# A helical minibinder against the UPF0235 protein AXK12_05840

The target was AXK12_05840, a small UPF0235 family protein from Opitutaceae.

Target sequence: MADLKKPASRDSAQQPHCLLTIKAVPNAPKSALVGWLGDALKVRLKSPPVDGKANAELCRFLAEILHLPRGAVTLATGAAAREKRVRIAGISLEQVGEKIAALLIANGQPAPP

The binder was a minibinder of 63 residues.

Starting binder sequence: SKKEELRALITKYKNQIKMNEREEKINKEEVAKTGSESAALKAIYARFTVKVLKEFLAEAEAQ

Computed backbone of the complex, before any changes:
Amino acid sequence: MADLKKPASRDSAQQPHCLLTIKAVPNAPKSALVGWLGDALKVRLKSPPVDGKANAELCRFLAEILHLPRGAVTLATGAAAREKRVRIAGISLEQVGEKIAALLIANGQPAPP
Amino acid sequence: SKKEELRALITKYKNQIKMNEREEKINKEEVAKTGSESAALKAIYARFTVKVLKEFLAEAEAQ
Repeated sequence: MADLKKPASRDSAQQPHCLLTIKAVPNAPKSALVGWLGDALKVRLKSPPVDGKANAELCRFLAEILHLPRGAVTLATGAAAREKRVRIAGISLEQVGEKIAALLIANGQPAPP
Repeated sequence: SKKEELRALITKYKNQIKMNEREEKINKEEVAKTGSESAALKAIYARFTVKVLKEFLAEAEAQ
């Protein structure tokens, strides 16, 4: 009865995580960071505008650029909406935000006009 | 000239730091008033942007 040791109680809800608001733009030739649009990170996605495929590509792309495992990025809300929230496990919002800011500033886009 | 371009870049970073520090403050005040998750995220993103801009500024000033 190893289940009594509560291995399931250590799911991602009890570990460090952050939430990002994403504005997703499907049908792009490449997945790419675009910049901040208000409180949302605008992201182009190499995927058709089918919610399951766009959601999967969003999570895959974010995990790739943040150098995290595929399972670290999951959809929290907005499965059928352009504005989505993703949960990113095992990393602080500060670390994710700094990585994104560095990528945007290096590309000459540190802030929206 | 390259020196003029560098000075312009340094000025640009300093101005962007000031703008983002103001954005952080405004949005923190909105959070205190309304509890808005959107404003909390804007404040946090502005703070991260300032931190990274200061690193870029320091590198440019070391030239």

The site ran along a target helix from L93 to A106, and extended to W36 on a strand and the loop residues G38 and D39. The starting binder lay against it mainly through its second helix. Every structure and outcome here came from computational prediction, with nothing measured at the bench. Each variant was made from, and compared with, the best design up to that point, called the parent sequence.

## The binder's second helix

L41V was predicted to weaken binding to the target. Binder L41 had only grazed target L93, yet with the shorter, branched valine the complex could not be placed reliably. So faint a contact did not explain the loss.

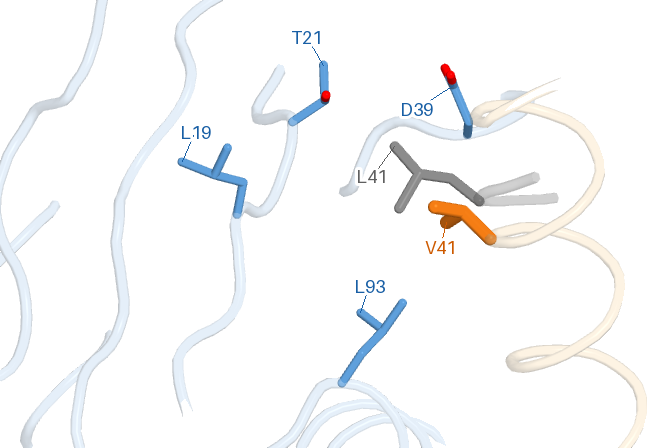
L41V near target L19, T21, D39 and L93, with the old side chain in gray, the new one in orange and target residues in blue. Only one of the repeated predictions is pictured each time, with dashes for its possible hydrogen bonds; the description keeps to bonds found in a majority of the models.

L41Y+K42N+K51R greatly weakened predicted affinity. In the parent sequence, L41 had brushed target L93, K42 had rested on target G38, and K51 had formed a salt bridge with target E98. No dependable pose remained. Arginine kept the positive charge while tyrosine added bulk and asparagine removed a charge, but their effects could not be separated.

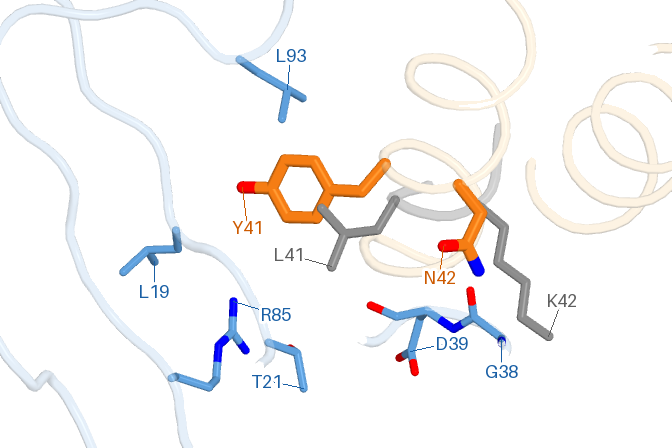
K42N and L41Y, with target G38, D39 and L93 among the residues drawn.

Computationally, the binder carrying T49W+K51F+L53Q bound far less favorably than the parent sequence, and its position became uncertain. A bulky tryptophan replaced a threonine that had skimmed target A101 and I105. Phenylalanine could not continue the salt bridge to target E98, and glutamine put a polar group where leucine had met target I105. Any of these could have contributed.

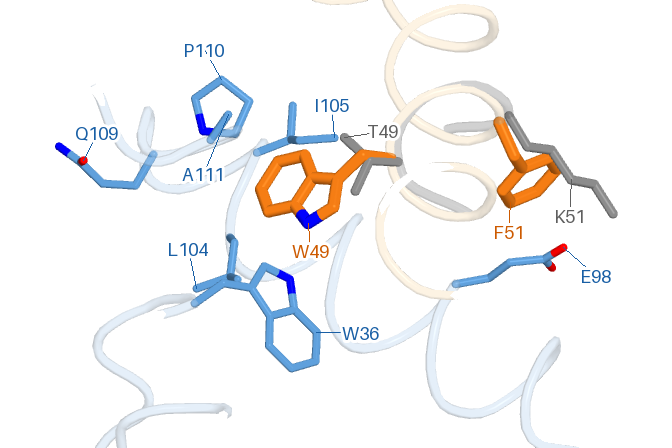
K51F and T49W laid onto the earlier design's pose, near target E98, L104 and I105.

The E37D variant's predicted affinity was roughly maintained. Binder E37 had made no lasting contact, whereas the aspartate, in a shifted pose, lay against target C18 and L93 and hydrogen-bonded to the backbone of target L19. Binder L41 gained target W36, but K42 lost target G38 and F56 lost target I105. Gains and losses apparently balanced, and the edit was not kept.

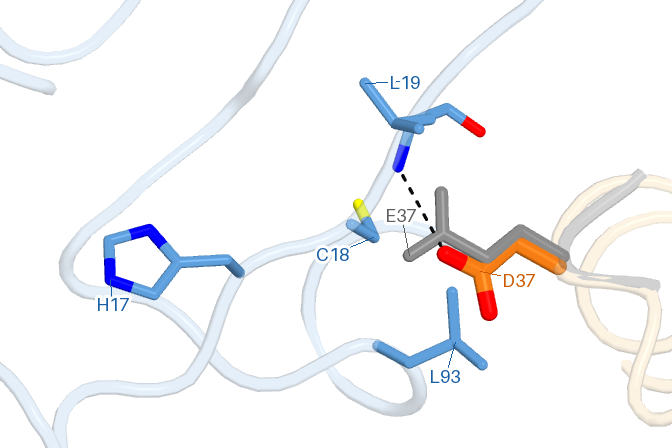
E37D with the old binder laid onto the new pose, near target H17, C18, L19 and L93.

Introducing E37R+Y45F+L53T brought a decline in predicted binding, with no trustworthy pose. The charge reversal fell on a position without a stable contact. The other edits removed the hydroxyl from the ring lying on target W36 and shortened the side chain touching target I105. The starting sequence remained the parent.

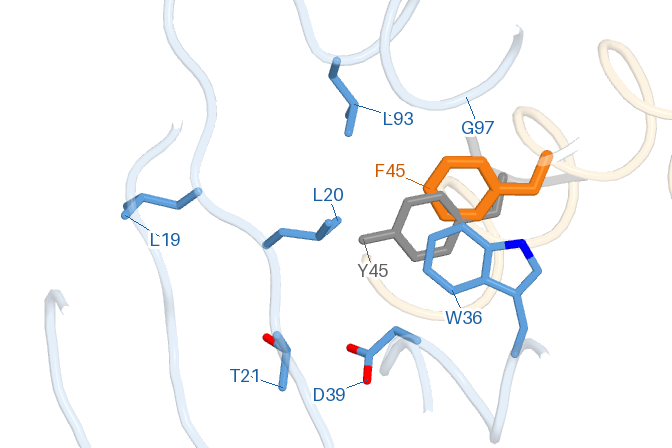
Y45F, with target W36, D39, L93 and G97 among the residues drawn.

## The binder's two helices and the target's tail

For N20F, the predicted outcome was a large gain of affinity. On the binder's first helix, N20 had hardly reached target A111, but phenylalanine settled against target P110. Aromatic rings pair well with proline, so this probably gave the first helix a foothold. The pose also shifted: binder L41 gained target W36 and V96, while S38 moved its hydrogen bond to the backbone of target D39. N20F was carried forward into a new parent sequence.

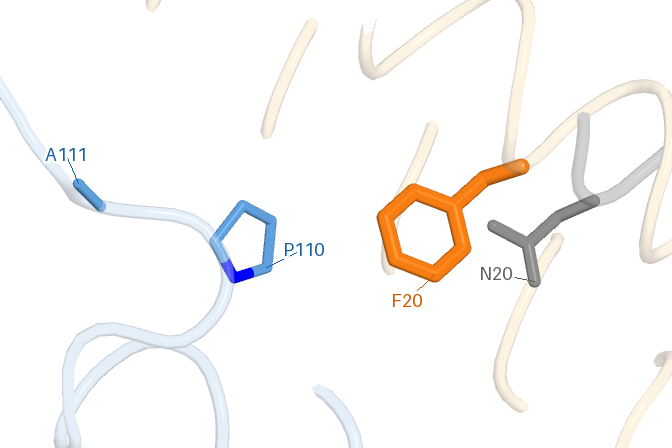
N20F beside target P110 and A111.

E23M+S38K+Y45L was predicted to weaken binding sharply, leaving no reliable pose. Binder E23 had been free of steady contacts, S38 had hydrogen-bonded to the backbone of target D39, and Y45 had lain among target W36, I100, A101 and L104. Leucine might have filled that broad nonpolar patch poorly, although this variant alone could not assign the blame.

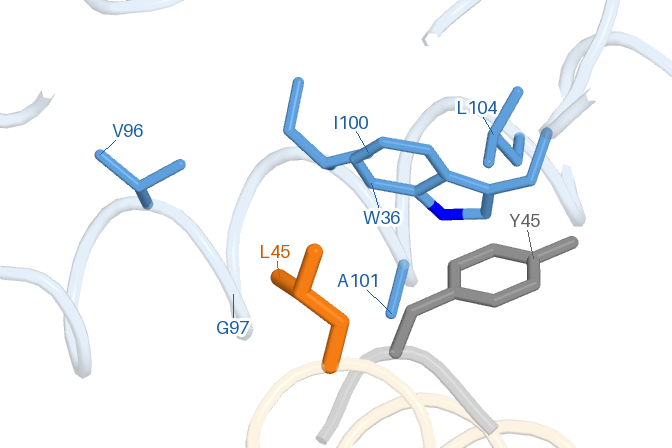
Y45L near target W36, I100, A101 and L104.

Y13V+L53Y+E59L weakened modelled affinity. Binder V13 just reached target P113, Y53 leaned on target P110, which leucine had only grazed, and position 59 stayed out of contact. Although binder T49 gained target I105, F56 lost it and F48 lost target E94. The new contacts seemingly did not repay those given up along the target helix.

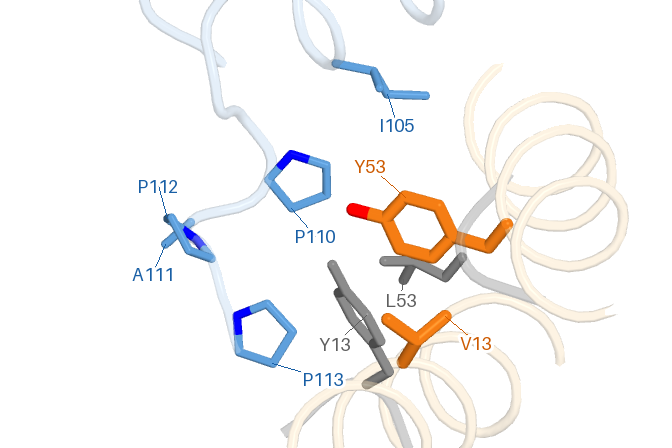
L53Y and Y13V near target I105 and P110 through P113.

In the prediction, the binder carrying Y13F+F20L+F56V bound much less favorably than the parent sequence, and no clear pose emerged. Binder Y13 had lacked a steady partner, but F20 had rested on target P110 and F56 on target I105. Shrinking two contacting side chains at once plausibly cost too much nonpolar surface, though neither edit was isolated.

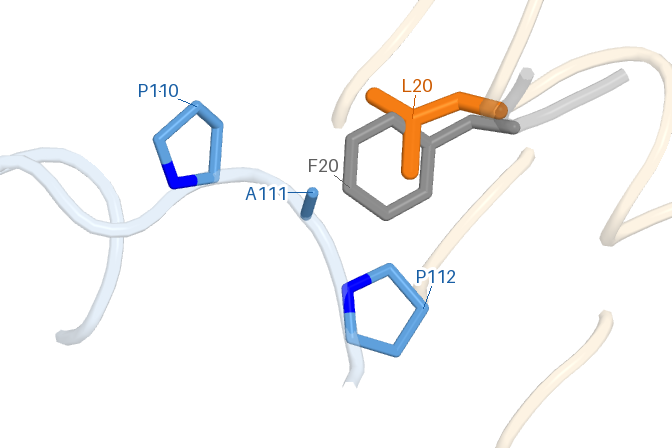
F20L near target P110, A111 and P112.

## Around target W36 and its neighboring loop

The L41V variant's computed affinity was about the same as that of the parent sequence, which now contained F20. Valine kept leucine's contacts with target W36, L93 and V96, exchanging I100 for L20. Binder Y13 and S38 gained hydrogen bonds to the target backbone, while F48 and F56 each lost a contact. The edit was not kept. Since it had hurt the starting design, its effect evidently depended on the rest of the interface.

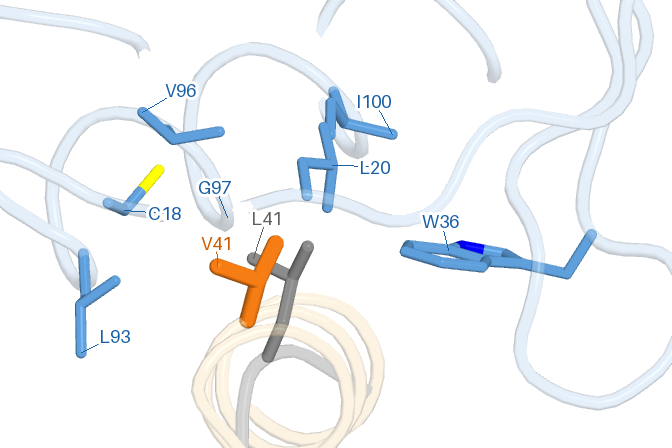
L41V among target L20, W36, L93, V96 and I100.

Introducing Y45L alone produced a steep decline in predicted binding. Without the tyrosine against target W36, I100, A101 and L104, the binder had no dependable placement. Leucine is also hydrophobic, so the position probably needed the size and flat face of a ring. This edit was enough to account for the earlier loss with E23M+S38K+Y45L.

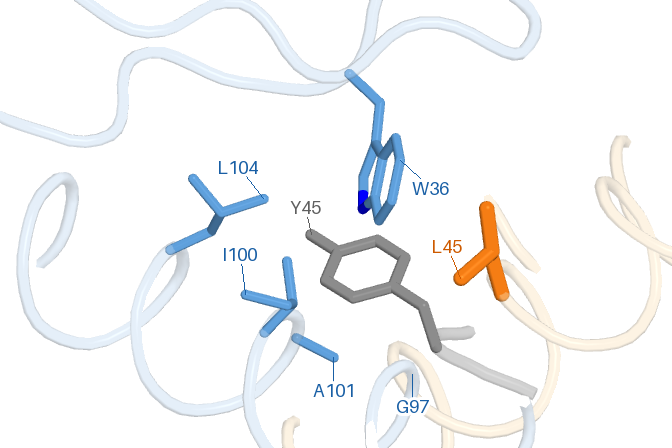
Y45L facing target W36, G97, I100, A101 and L104.

For K42E, the predicted outcome was a large loss of affinity, again with an uncertain pose. Binder K42 had lain on target W36 and hydrogen-bonded to the backbone of target G38. Glutamate could not donate such a bond, and it brought negative charge near target D39. Both effects may have mattered in this particular pose.

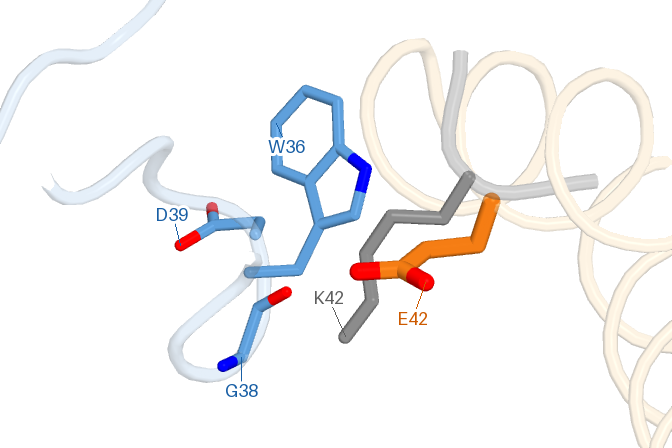
K42E near target W36, G38 and D39.

## Along the target helix and the D39 loop

E23M+S38K+F48A was predicted to strengthen binding greatly. Binder M23 made no steady contact, and K38 lay against target D39 without serine's hydrogen bond. Where F48 had covered target E94 and E98, A48 sat against G97 and E98. Glycine has no side chain, so a small partner may have let the helices draw closer.

The pose shifted as well. Binder K12 hydrogen-bonded to the backbone of target G108, Y13 reached target I105, and L41 left target W36, L93 and V96 for D39. No single edit could be credited, and all three joined F20 in the new parent sequence.

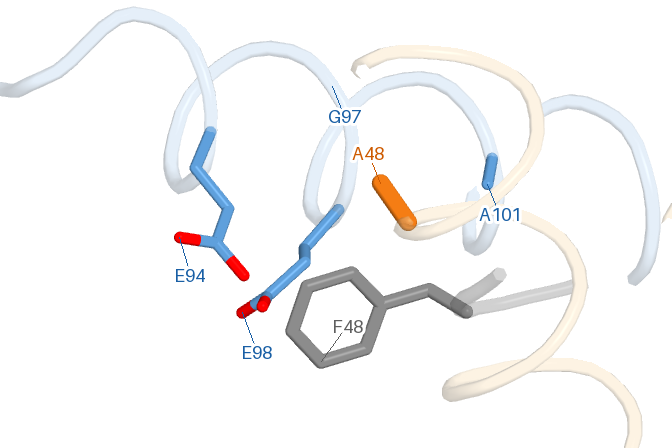
F48A near target E94, G97, E98 and A101.

A48E severely weakened predicted affinity. Alanine had fitted against target G97 and E98, whereas glutamate placed its negative charge close to that of E98. The binder adopted a different pose, with E48 against target A101. Repulsion seemed a likelier cause than size alone, because earlier poses had accommodated phenylalanine here.

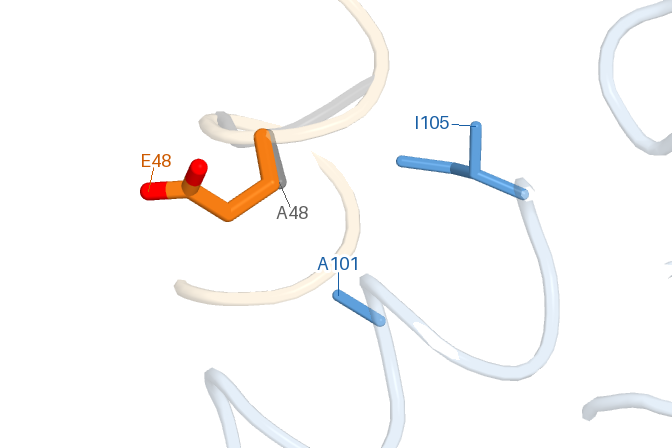
A48E with the old binder laid onto the new pose, near target A101 and I105.

Computationally, the binder carrying K42R bound comparably to the parent sequence. Arginine preserved the charge and the contact with target G38, and also touched target D39. That extra reach brought no clear benefit, so lysine stayed.

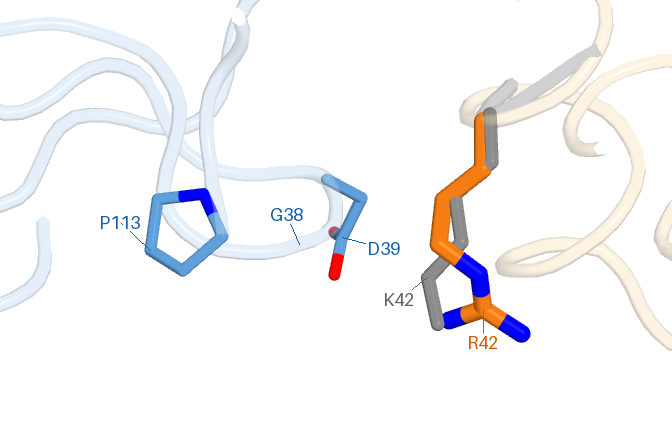
K42R near target G38, D39 and P113.

The I44V+K51N+F56Y variant's predicted affinity decreased. Binder V44 still met target L93 and E94, but N51 offered target E98 a neutral hydrogen bond in place of a salt bridge, and Y56 kept target I105 while losing A106. The contacts from binder K12 to target G108 and from Y13 to target I105 also vanished. Several small losses may have added up.

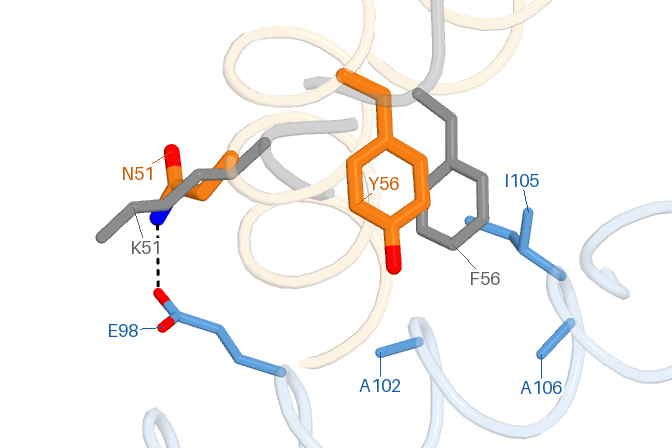
F56Y and K51N near target E98, A102, I105 and A106.

Introducing L53K caused a marked decline in modelled binding, and no convincing pose was found. Leucine had rested on target I105, a hydrocarbon side chain that offers nothing to a charged amine. Every earlier variant that replaced L53 had also lost ground, but this one isolated the position and suggested that it needed a leucine-like nonpolar side chain.

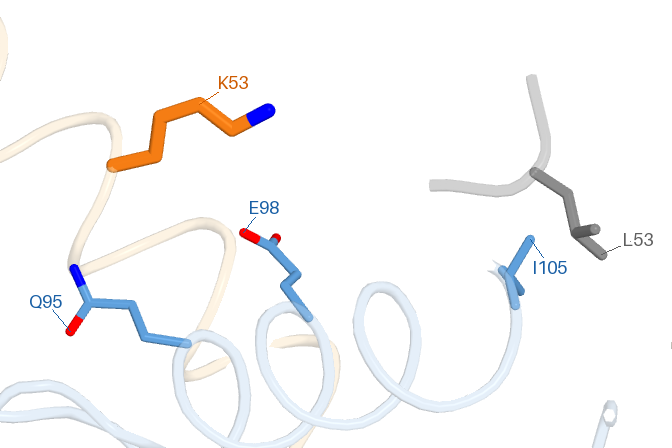
L53K laid onto the earlier design's pose, with target Q95, E98 and I105.

## The target's proline-rich tail

For F20M, the predicted outcome was essentially no change in affinity. Phenylalanine had covered target P110 and A111, while methionine lay farther along the tail, on P112 and P113. Binder K12 lost its hydrogen bond and T49 lost target A101. A long, flexible nonpolar side chain could apparently stand in for the ring, but the edit was not adopted.

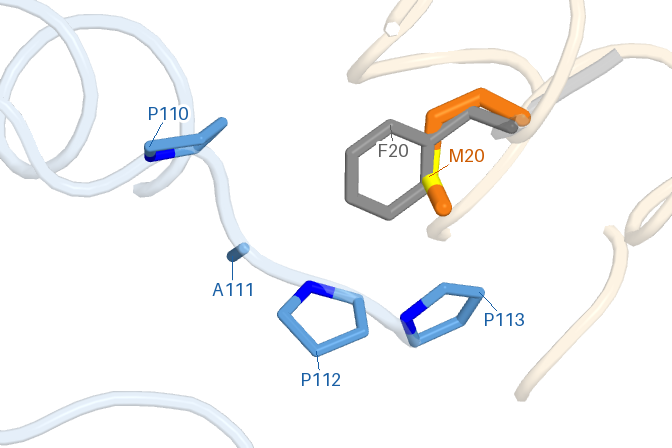
F20M beside target P110, A111, P112 and P113.

F20Y+L41I+K42E was predicted to leave binding about unchanged. Binder Y20 kept target A111 but not P110, I41 added target L93 to its contact with D39, and K12 lost its hydrogen bond. Binder E42 lay against target G38 and D39 despite the like charge. K42E had been very costly before, perhaps because lysine then made a backbone hydrogen bond that this parent lacked, though the accompanying edits could also have compensated. None of the three was kept.

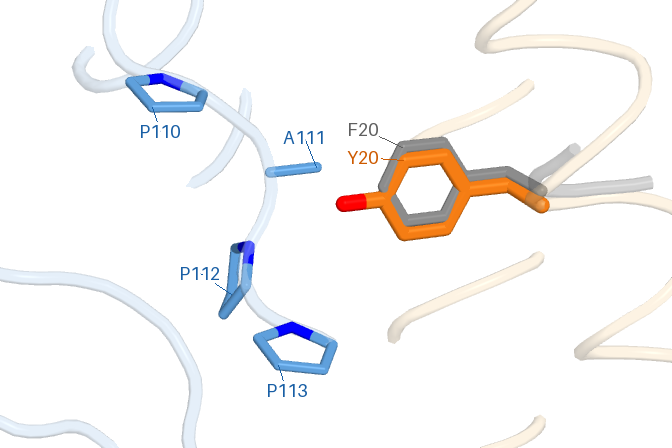
F20Y near target P110, A111, P112 and P113.

## The whole interface

The best design overall was the starting binder with N20F+E23M+S38K+F48A. It was predicted to bind far better than the start, and its interface was modelled with confidence.

Final binder sequence: SKKEELRALITKYKNQIKMFERMEKINKEEVAKTGSEKAALKAIYARATVKVLKEFLAEAEAQ

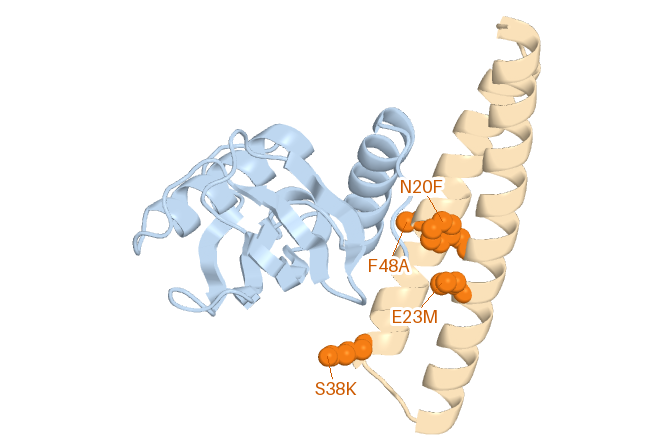
The final complex, with the target in pale blue, the binder in pale orange and side chains that differ from the start as orange spheres.

The predictions favored a binder that laid its second helix along the target helix and reached the tail with its first. The clearest preferences were an aromatic side chain at binder position 45, against target W36, and leucine at 53, against target I105. Binder V52 and F56 extended that nonpolar cover across target A101, A102, I105 and A106, although neither was tested alone. At binder position 20, phenylalanine far outdid asparagine against the proline-rich tail, and methionine served about as well, as did tyrosine alongside other edits.

Opposite target G97 and E98, the best design had a small alanine at 48 and a lysine at 51 for the salt bridge. The benefit of each was inferred from combined edits, as was that of K38 beside target D39. Binder positions 41 and 42 tolerated substitution in some backgrounds but not others. The predictions argued most clearly against replacing the ring at 45 with leucine, putting a charge against target I105, and placing an acidic side chain at 48 beside target E98.